# Tuning an antibody Fv against the nodulation repressor NolR

Target, bacterial NolR: MYEITPEQNEFAEAAANFLSAMANPKRLLILSSLMETEMPVGALAMRVGLSQSALSQHLSKLRAQNLVSTRRDAQTIYYSTSSEAVAKVLHTITDIFGEGLPHGRQKTAAETAGLRAAKA

Starting Fv, numbered sequentially along each chain: VH: EVQLVESGGGLVQPGGSLRLSCAASGFTFSNYNIHWVRQAPGKGLEWVAGIVTGDGTTYYADSVKGRFTISADTSKNTAYLQMNSLRAEDTAVYYCARTLVLFPVHLDYWGQGTLVTVSS VL: DIQMTQSPSSLSASVGDRVTITCRASQFINKLRLAWYQQKPGKAPKLLIYGASLLESGVPSRFSGSGSGTDFTLTISSLQPEDFATYYCQQSYKGIFTFGQGTKVEIK

The predicted pose of the binder on its target:
């Protein structure tokens, strides 16, 4: 018997929602930053190069899948992650792509721009 | 096959200088951050310095600040540790190691080390 | 700075024994930033456990990690001859890395 069971379908849907929440360059950078330390929204927005409104939209998607958590310290809200699932995926992506991408990589904006400070 | 190969170790007098190299191969250099970790004879591991290869951000242990400089040349897939004002307590095997750019909190691969001896 | 204290500093055990090594942080740490390494004499360290409990690829399942907050444990469920080594815990925070002092596991 080879029919997809309701349980298999439910699992696939949950897995797809998790993966979809991570499938964005900015959300990967948000999660990476939060692996290093918890951060308030303003600092996180500066770190990943987003407006606070754009960051808020990304954080909403991450919160919906429980990939980030918040805590309040006085009037400051800090974001963090303690998701083992995120840790496994980020680690596994490195195993898959750590030897380089098959098509070569594009230069980053920093590599293309060069060292502005050195020229000043 | 990931490789990190350290070189440049040797015997040096107190107050002297050495430059260590860490040649990387088998992975996309810009997908990782590079660190130096040292181990004095018969002693434990001590983290020394780290560099974010993508933007050049550097970090140092308090014991080496102002004396050591970590750098990287992405065109050569090589990281360096410039060690100045060397002291006897800097005597150690120096390991090069890497962290993932997206999950930069553990050292997933280590080179075999190069010995630095600081002695009169 | 966060200090990492391992216990015991050394132990003797026989093949087949269950071995437990502890690592205590001087303050609360996020377990996702806690790792364990194995080092054999004359060799470089090798990553065993990341995220406190996640096995690195190729590491035997007899190794396991647990803990949160300030207290973390590495367990070897049935010690093998190749497991006689020194084990280090490590944490990182804001780009700074700190190791425990190490635990040497010797043959009895």
């Amino acid at each position: 018997m080879y029919e997809i069971t309701p349980e298999q379908n439910e699992f696939a849907e949950a897995a797809a929602n998790f993966l979809s929440a991570m499938a964005n360059p900015k959300r990967l950078l948000i999660l990476s930053s939060l692996m290093e330390t918890e951060m308030p929204v303003g600092a996180l927005a500066m770190r990943v190069g987003l407006s606070q409104s754009a960051l808020s939209q990304h954080l909403s998607k991450l919160r919906a899948q429980n990939l980030v958590s918040t805590r309040r310290d006085a009037q400051t809200i800090y974001y963090s992650t303690s998701s083992e699932a995120v840790a496994k995926v980020l680690h596994t992506i490195t195993d898959i792509f750590g030897e380089g991408l098959p098509h070569g990589r594009q230069k980053t904006a920093a590599e293309t721009a060069g060292l502005r400070a050195a020229k000043a | 096959e990931v490789q990190l190969v350290e070189s440049g170790g040797g015997l040096v007098q107190p107050g002297g200088s050495l430059r260590l190299s860490c040649a990387a191969s088998g992975f996309t250099f810009s997908n990782y951050n590079i660190h130096w970790v040292r181990q004095a004879p018969g002693k434990g591991l001590e983290w020394v310095a780290g560099i974010v290869t993508g933007d050049g951000t550097t970090y140092y242990a308090d014991s080496v600040k102002g004396r050591f400089t970590i750098s990287a040349d992405t065109s050569k897939n090589t990281a360096y540790l410039q060690m100045n004002s060397l002291r006897a307590e800097d005597t150690a095997v120096y390991y090069c190691a890497r962290t993932l750019v997206l999950f930069p909190v553990h050292l997933d691969y280590w080179g075999q080390g190069t010995l630095v001896t600081v002695s009169s | 700075d966060i200090q990492m204290t391992q216990s015991p500093s050394s132990l003797s055990a026989s093949v087949g024994d269950r071995v437990t090594i502890t690592c205590r942080a001087s303050q609360f740490i996020n377990k996702l930033r806690l790792a364990w390494y194995q080092q054999k004499p004359g060799k470089a360290p090798k990553l065993l456990i990341y995220g406190a409990s996640l096995l690195e690829s190729g590491v035997p399942s007899r190794f396991s990690g647990s803990g949160s907050g300030t207290d973390f444990t590495l367990t070897i469920s049935s010690l093998q001859p190749e497991d006689f080594a020194t084990y280090y815990c490590q944490q990182s925070y804001k780009g700074i890395f700190t190791f425990g002092q190490g635990t040497k596991v010797e043959i009895k």

Every structure and binding effect here comes from computational prediction, and none has been measured.

## 1. VH S30Q and G54S

Neither VH Ser30 in CDR-H1 nor VH Gly54 in CDR-H2 has a lasting contact with NolR. Predicted binding is about the same after the swaps, so the starting design remains the parent. VH Gln30 only grazes target Lys107 and VH Ser54 finds no partner, suggesting that both are peripheral.

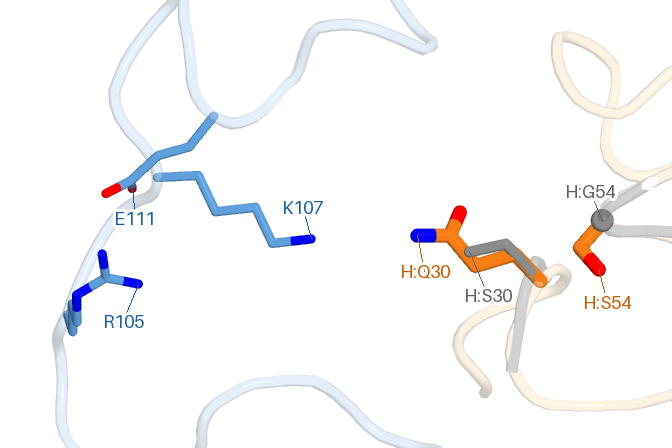
VH S30Q and G54S with target Arg105, Lys107 and Glu111, showing old side chains in gray, new ones in orange and target residues in blue. These views use one predicted model apiece and draw its polar contacts as dashes; some don't hold up in repeat predictions, and the text doesn't count them.

## 2. VL R33L and S53N

VL Arg33 lies against target Met35 and Glu36 and hydrogen-bonds to the Met35 backbone, while VL Ser53 bonds to target Glu84. This variant is expected to be a weaker binder and is dropped. VL Asn53 keeps its bond, but VL Leu33 hardly reaches NolR, and the pose shifts. Losing arginine's long, hydrogen-donating side chain is the likelier cause.

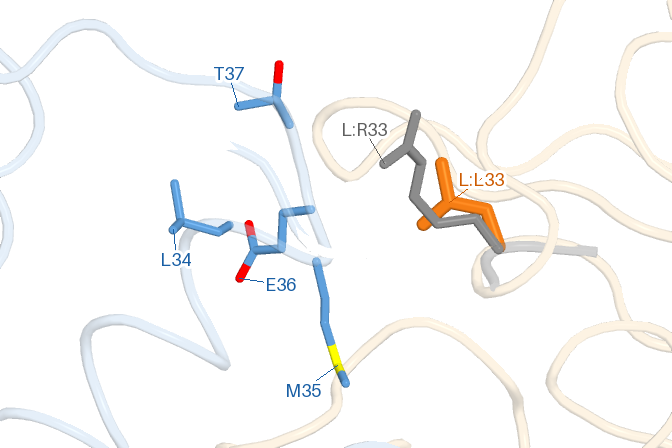
VL R33L with target Leu34 through Thr37.

## 3. VH F103V and VL K94A

VH Phe103 in CDR-H3 sits among target Met35, Ala87 and His91, and VL Lys94 in CDR-L3 rests on target Thr37. The pair is predicted to be beneficial and gives a new parent. VH Val103 trades target Ala87 for Leu90, while the backbones of VL Ala94 and Gly95 bond to target Glu36. Smaller side chains may let both loops settle better, though neither swap is tested alone.

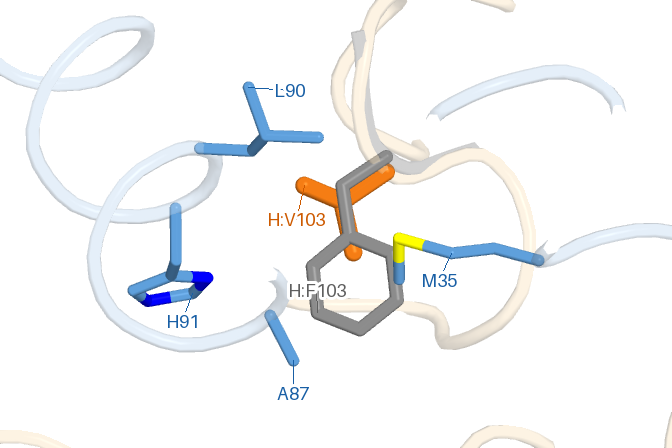
VH F103V among target Met35, Ala87, Leu90 and His91.

## 4. VL E56Q and Y93D

In the parent, VL Glu56 hydrogen-bonds to target His91 and VL Tyr93 leans on target Thr37. Predicted binding is stronger, and both swaps carry forward. VL Gln56 keeps its bond without the charge, and VL Asp93 now hydrogen-bonds to target Thr37. That polar pairing may help, as may removing a negative charge from CDR-L2.

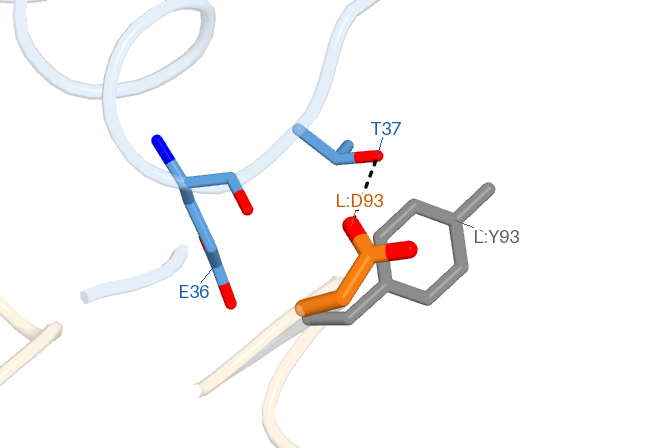
VL Y93D beside target Glu36 and Thr37.

## 5. VH V105T and VL A94G

VH Val105 just brushes target Met35 and Glu36. VL Ala94 contacts target Thr37 and shares a backbone hydrogen bond with target Glu36. The combination is predicted to be neutral, so the parent stays. VH Thr105 meets target Met35 more fully, but VL Gly94 loses the Thr37 contact and both its neighbours lose hydrogen bonds. Gains and losses may cancel.

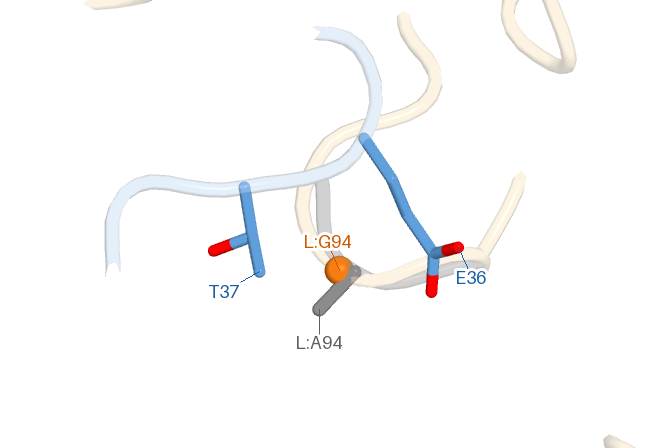
VL A94G beside target Glu36 and Thr37.

## 6. VH S30T, I34A, V101I and V105T

VH Ser30 and Ile34 have no regular target partners, VH Val101 skims target Ser32, and VH Val105 skims target Met35 and Glu36. The result is expected to be a stronger binder and becomes the parent. VH Thr105 nestles against target Met35, and VH Leu102 regains packing with target Ser32. VH Thr30, Ala34 and Ile101 make little or no contact. A better-seated CDR-H3 is plausible, but the credit cannot be divided.

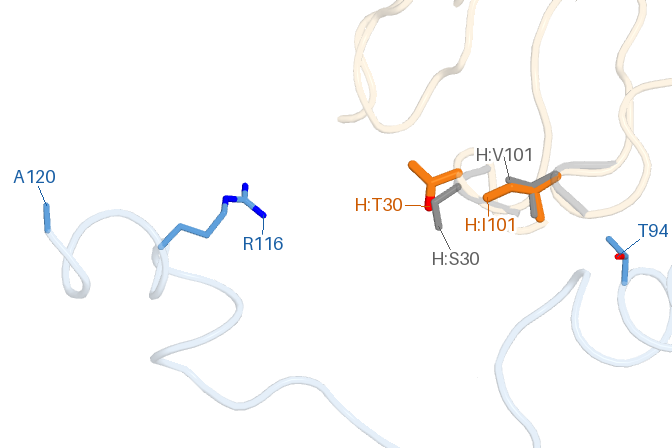
VH V101I and S30T with target Thr94, Arg116 and Ala120.

## 7. VH H106Y and VL L32F

VH His106 lies against target His91 and hydrogen-bonds to it. VL Leu32 spans target Met35 and Thr81 through Glu84. Predicted binding is far weaker, and the swaps are discarded. VH Tyr106 preserves both interactions. VL Phe32, however, gives up target Met35 and Thr81 for Ala87, and VL Lys31 loses its salt bridge to target Glu84. The ring may be too bulky for leucine's niche.

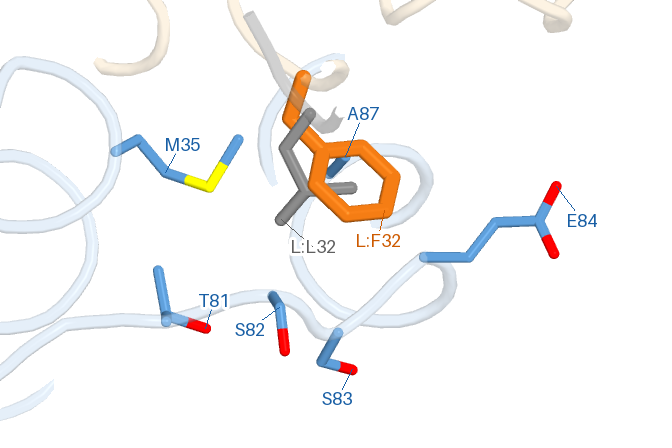
VL L32F with target Met35, Thr81 through Glu84, and Ala87.

## 8. VH Y32S with VL Y50L, D93N and A94Y

VH Tyr32 covers target Thr94 and Gly98, and the framework residue VL Tyr50 meets target His91. VL Asp93 bonds to target Thr37, while VL Ala94 engages target Glu36 and Thr37. Together the swaps are predicted to be strongly deleterious, and none is kept. All three VL positions retain their contacts, but VH Ser32 disengages, and CDR-H1 loses bonds to the backbone of target Phe97 and Gly98. That points toward the missing VH Tyr32 ring.

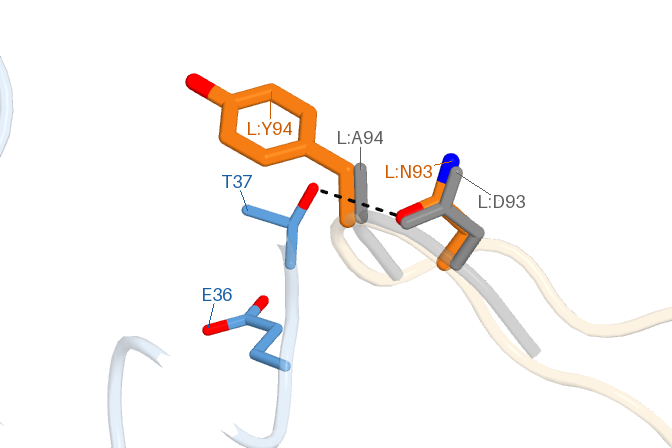
VL A94Y and D93N with target Glu36 and Thr37.

## 9. VH T105V and VL S92T

VH Thr105 rests on target Met35, whereas VL Ser92 has no consistent contact. Predicted binding is weaker, leaving the parent in place. VH Val105 still meets target Met35 and VL Thr92 remains unengaged, so the contacts do not explain the drop.

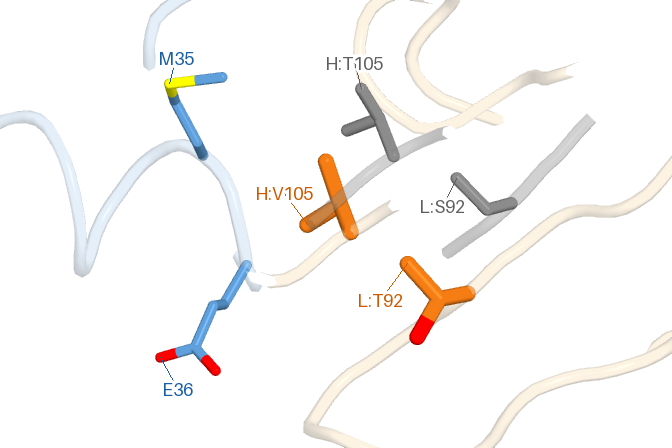
VH T105V and VL S92T with target Met35 and Glu36.

## 10. VH L100P, L102W and V103S with VL L54I

VH Leu100 touches target His91 and Thr94, VH Leu102 target Ser32 and Leu90, and VH Val103 target Leu90 and His91. VL Leu54 lies along target Lys88. The variant is expected to be a weaker binder and is set aside.

VH Trp102 reaches many more target residues, including Leu28, Leu29 and Ile93, so added contact is no guarantee of improvement. VH Pro100 loses target His91, while VH Ser103 and VL Ile54 keep their partners. Tryptophan's bulk, or a polar serine against target Leu90, could be responsible.

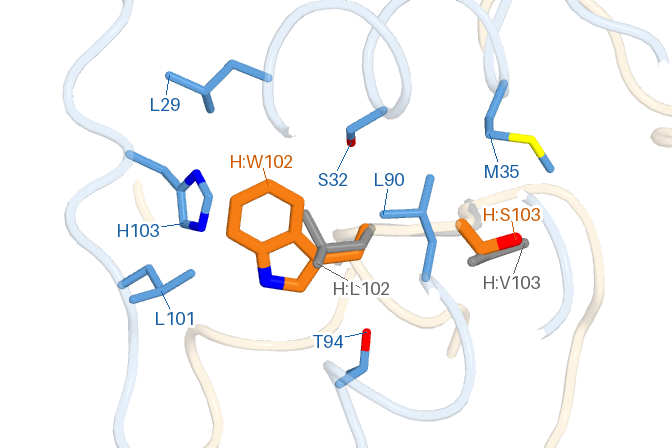
VH L102W and V103S with target Leu29, Ser32, Met35, Leu90 and Thr94, the old binder overlaid on the new pose.

## 11. VH Y32D and VL N30L

VH Tyr32 lies over target Thr94 and Gly98, and VL Asn30 hydrogen-bonds to the backbone of target Thr81. With both replaced, predicted binding is much weaker, so the parent stands. VH Asp32 scarcely reaches target Gly98, and VL Leu30, whose side chain cannot hydrogen-bond, only grazes target Ser80. Each chain probably loses an anchor.

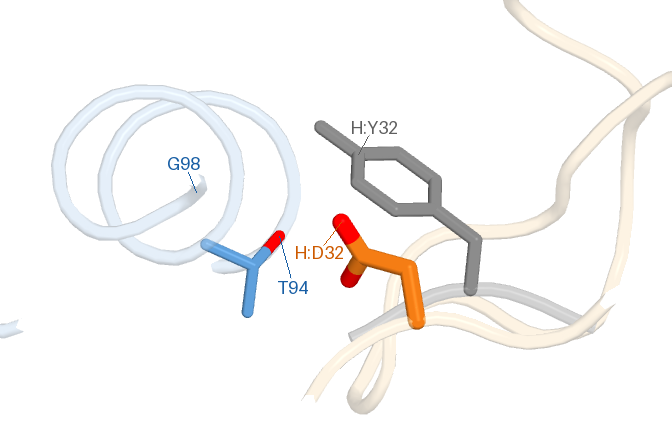
VH Y32D with target Thr94 and Gly98.

## 12. VH L102D and T105S

VH Leu102 fits against target Ser32 and Leu90, with a backbone hydrogen bond to that serine, and VH Thr105 contacts target Met35. These swaps are predicted to be severely deleterious and are rejected. The complex can no longer be placed reliably, so the new contacts are unknown. Burying a carboxylate beside target Leu90 is a likely problem.

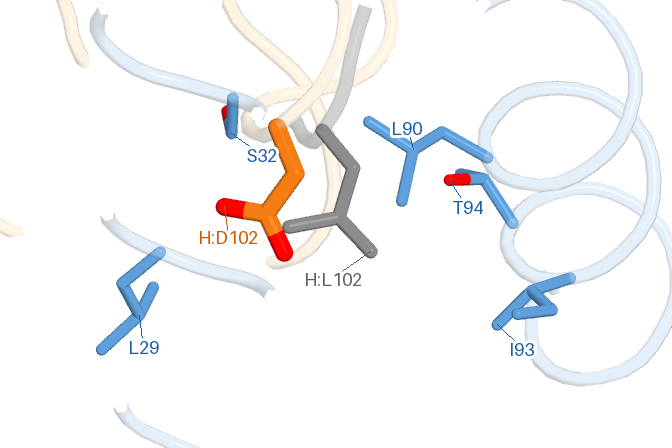
VH L102D overlaid on the parent's pose, with target Leu29, Ser32, Leu90, Ile93 and Thr94.

## 13. VH L100I and VL Y50K

VH Leu100 and VL Tyr50 both touch target His91, and the leucine also meets target Thr94. This one is expected to be a weaker binder and goes no further. VL Lys50 still reaches the histidine, but VH Ile100 keeps only the threonine. VH Thr28 and Tyr32 also let go of target Gly98, so the cost may come indirectly, through CDR-H1.

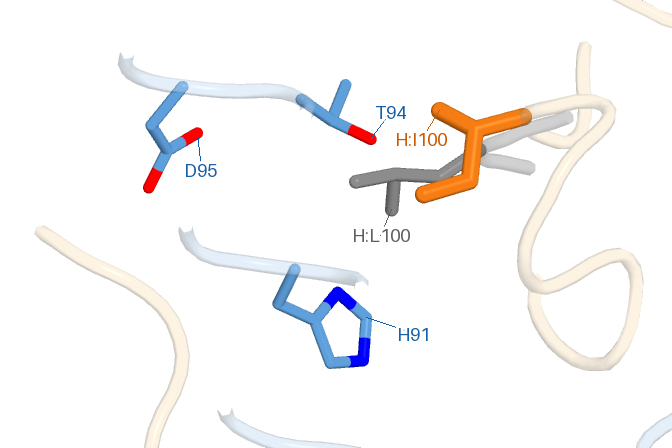
VH L100I with target His91, Thr94 and Asp95.

## 14. VL K31R and L54I

VL Lys31 forms a salt bridge with target Glu84, and VL Leu54 sits against target Lys88. Predicted binding is essentially unchanged, and the parent is retained. VL Arg31 preserves the bridge, and VL Ile54 touches both target residues. Conserving charge at one site and hydrophobicity at the other appears sufficient.

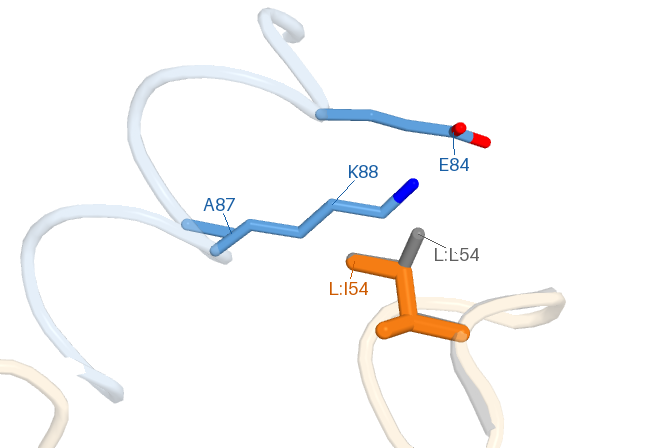
VL L54I with target Glu84, Ala87 and Lys88, the old binder overlaid on the new pose.

## 15. VH L100P and H106S

VH Leu100 contacts target His91 and Thr94, while VH His106 both packs and hydrogen-bonds with target His91. The swaps are predicted to be beneficial, making this the parent.

VH Pro100 holds only target Thr94, and VH Ser106 has no stable partner. Elsewhere, VH Phe27 reaches target Glu99, VH Asn31 bonds to the target Gly98 backbone, and VH Asp108 no longer sits close to target Asp95. Better CDR-H1 seating and less charge repulsion may outweigh the lost contacts. Proline's presence here also suggests it is not the sole trouble in variant 10.

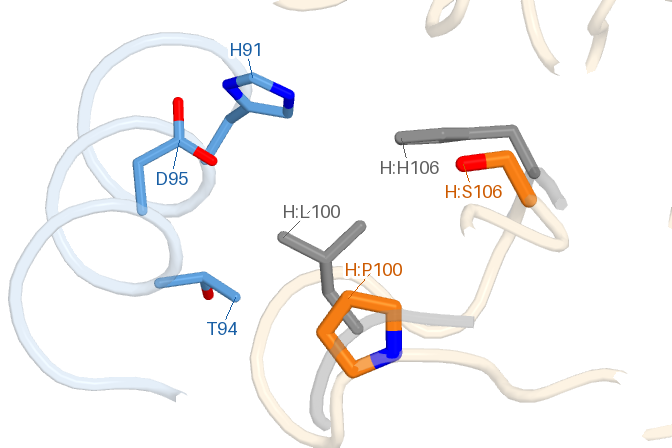
VH L100P and H106S with target His91, Thr94 and Asp95.

## 16. VH N31Y and V103S

VH Asn31 bonds to the backbone of target Gly98, and VH Val103 rests on target Leu90 and His91. Predicted binding is weaker, so neither swap is adopted. VH Tyr31 exchanges the bond for packing with target Phe97 and Gly98. VH Ser103 keeps its neighbours but, as in variant 10, puts a hydroxyl beside a leucine. Either change could carry the penalty.

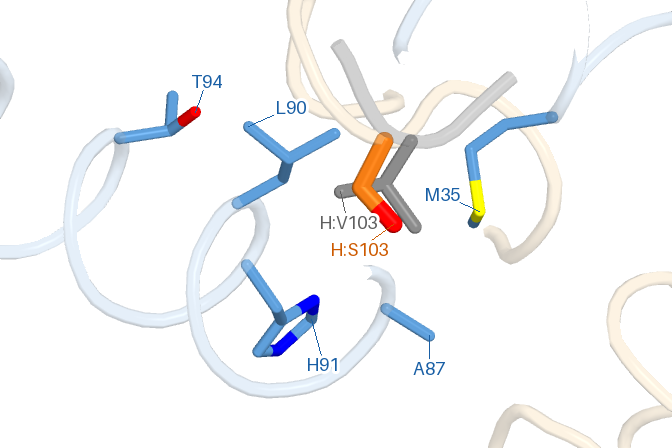
VH V103S with target Met35, Ala87, Leu90, His91 and Thr94.

## What NolR wants from a binder

Variant 15 is the best overall, with a confidently modelled interface and far stronger predicted binding than the start. It carries VH S30T, I34A, L100P, V101I, F103V, V105T and H106S, plus VL E56Q, Y93D and K94A.

Its sequence: VH: EVQLVESGGGLVQPGGSLRLSCAASGFTFTNYNAHWVRQAPGKGLEWVAGIVTGDGTTYYADSVKGRFTISADTSKNTAYLQMNSLRAEDTAVYYCARTPILVPTSLDYWGQGTLVTVSS VL: DIQMTQSPSSLSASVGDRVTITCRASQFINKLRLAWYQQKPGKAPKLLIYGASLLQSGVPSRFSGSGSGTDFTLTISSLQPEDFATYYCQQSDAGIFTFGQGTKVEIK

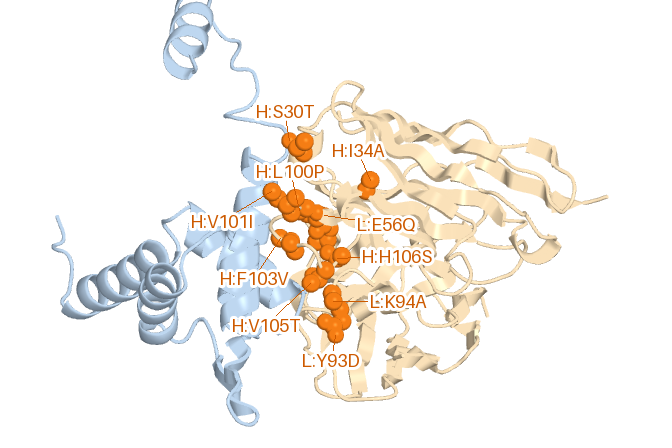
The final complex, with NolR pale blue, the Fv pale orange and side chains that differ from the start as orange spheres.

Because swaps always come in groups, preferences at single positions are inferences. At the centre, the predictions favor modest aliphatic side chains, VH Leu102 and Val103, around target Leu90, with VH Thr105 on target Met35. They also favor an aromatic VH Tyr32 over target Thr94 and Gly98, supported by hydrogen bonds from VH Thr28 and Asn31.

On VL, they favor a hydrogen-bonding Asn30, a positive charge at 31 and a leucine at 32, facing target Thr81 through Glu84. VL Arg33 bonds to the backbone around target Met35, while the compact VL Asp93 and Ala94 pair with target Thr37 and Glu36.

The predictions argue against charge or great bulk at VH 102, serine at VH 103, small polar residues at VH 32, phenylalanine at VL 32, and leucine in place of the hydrogen-bond donors at VL 30 and 33.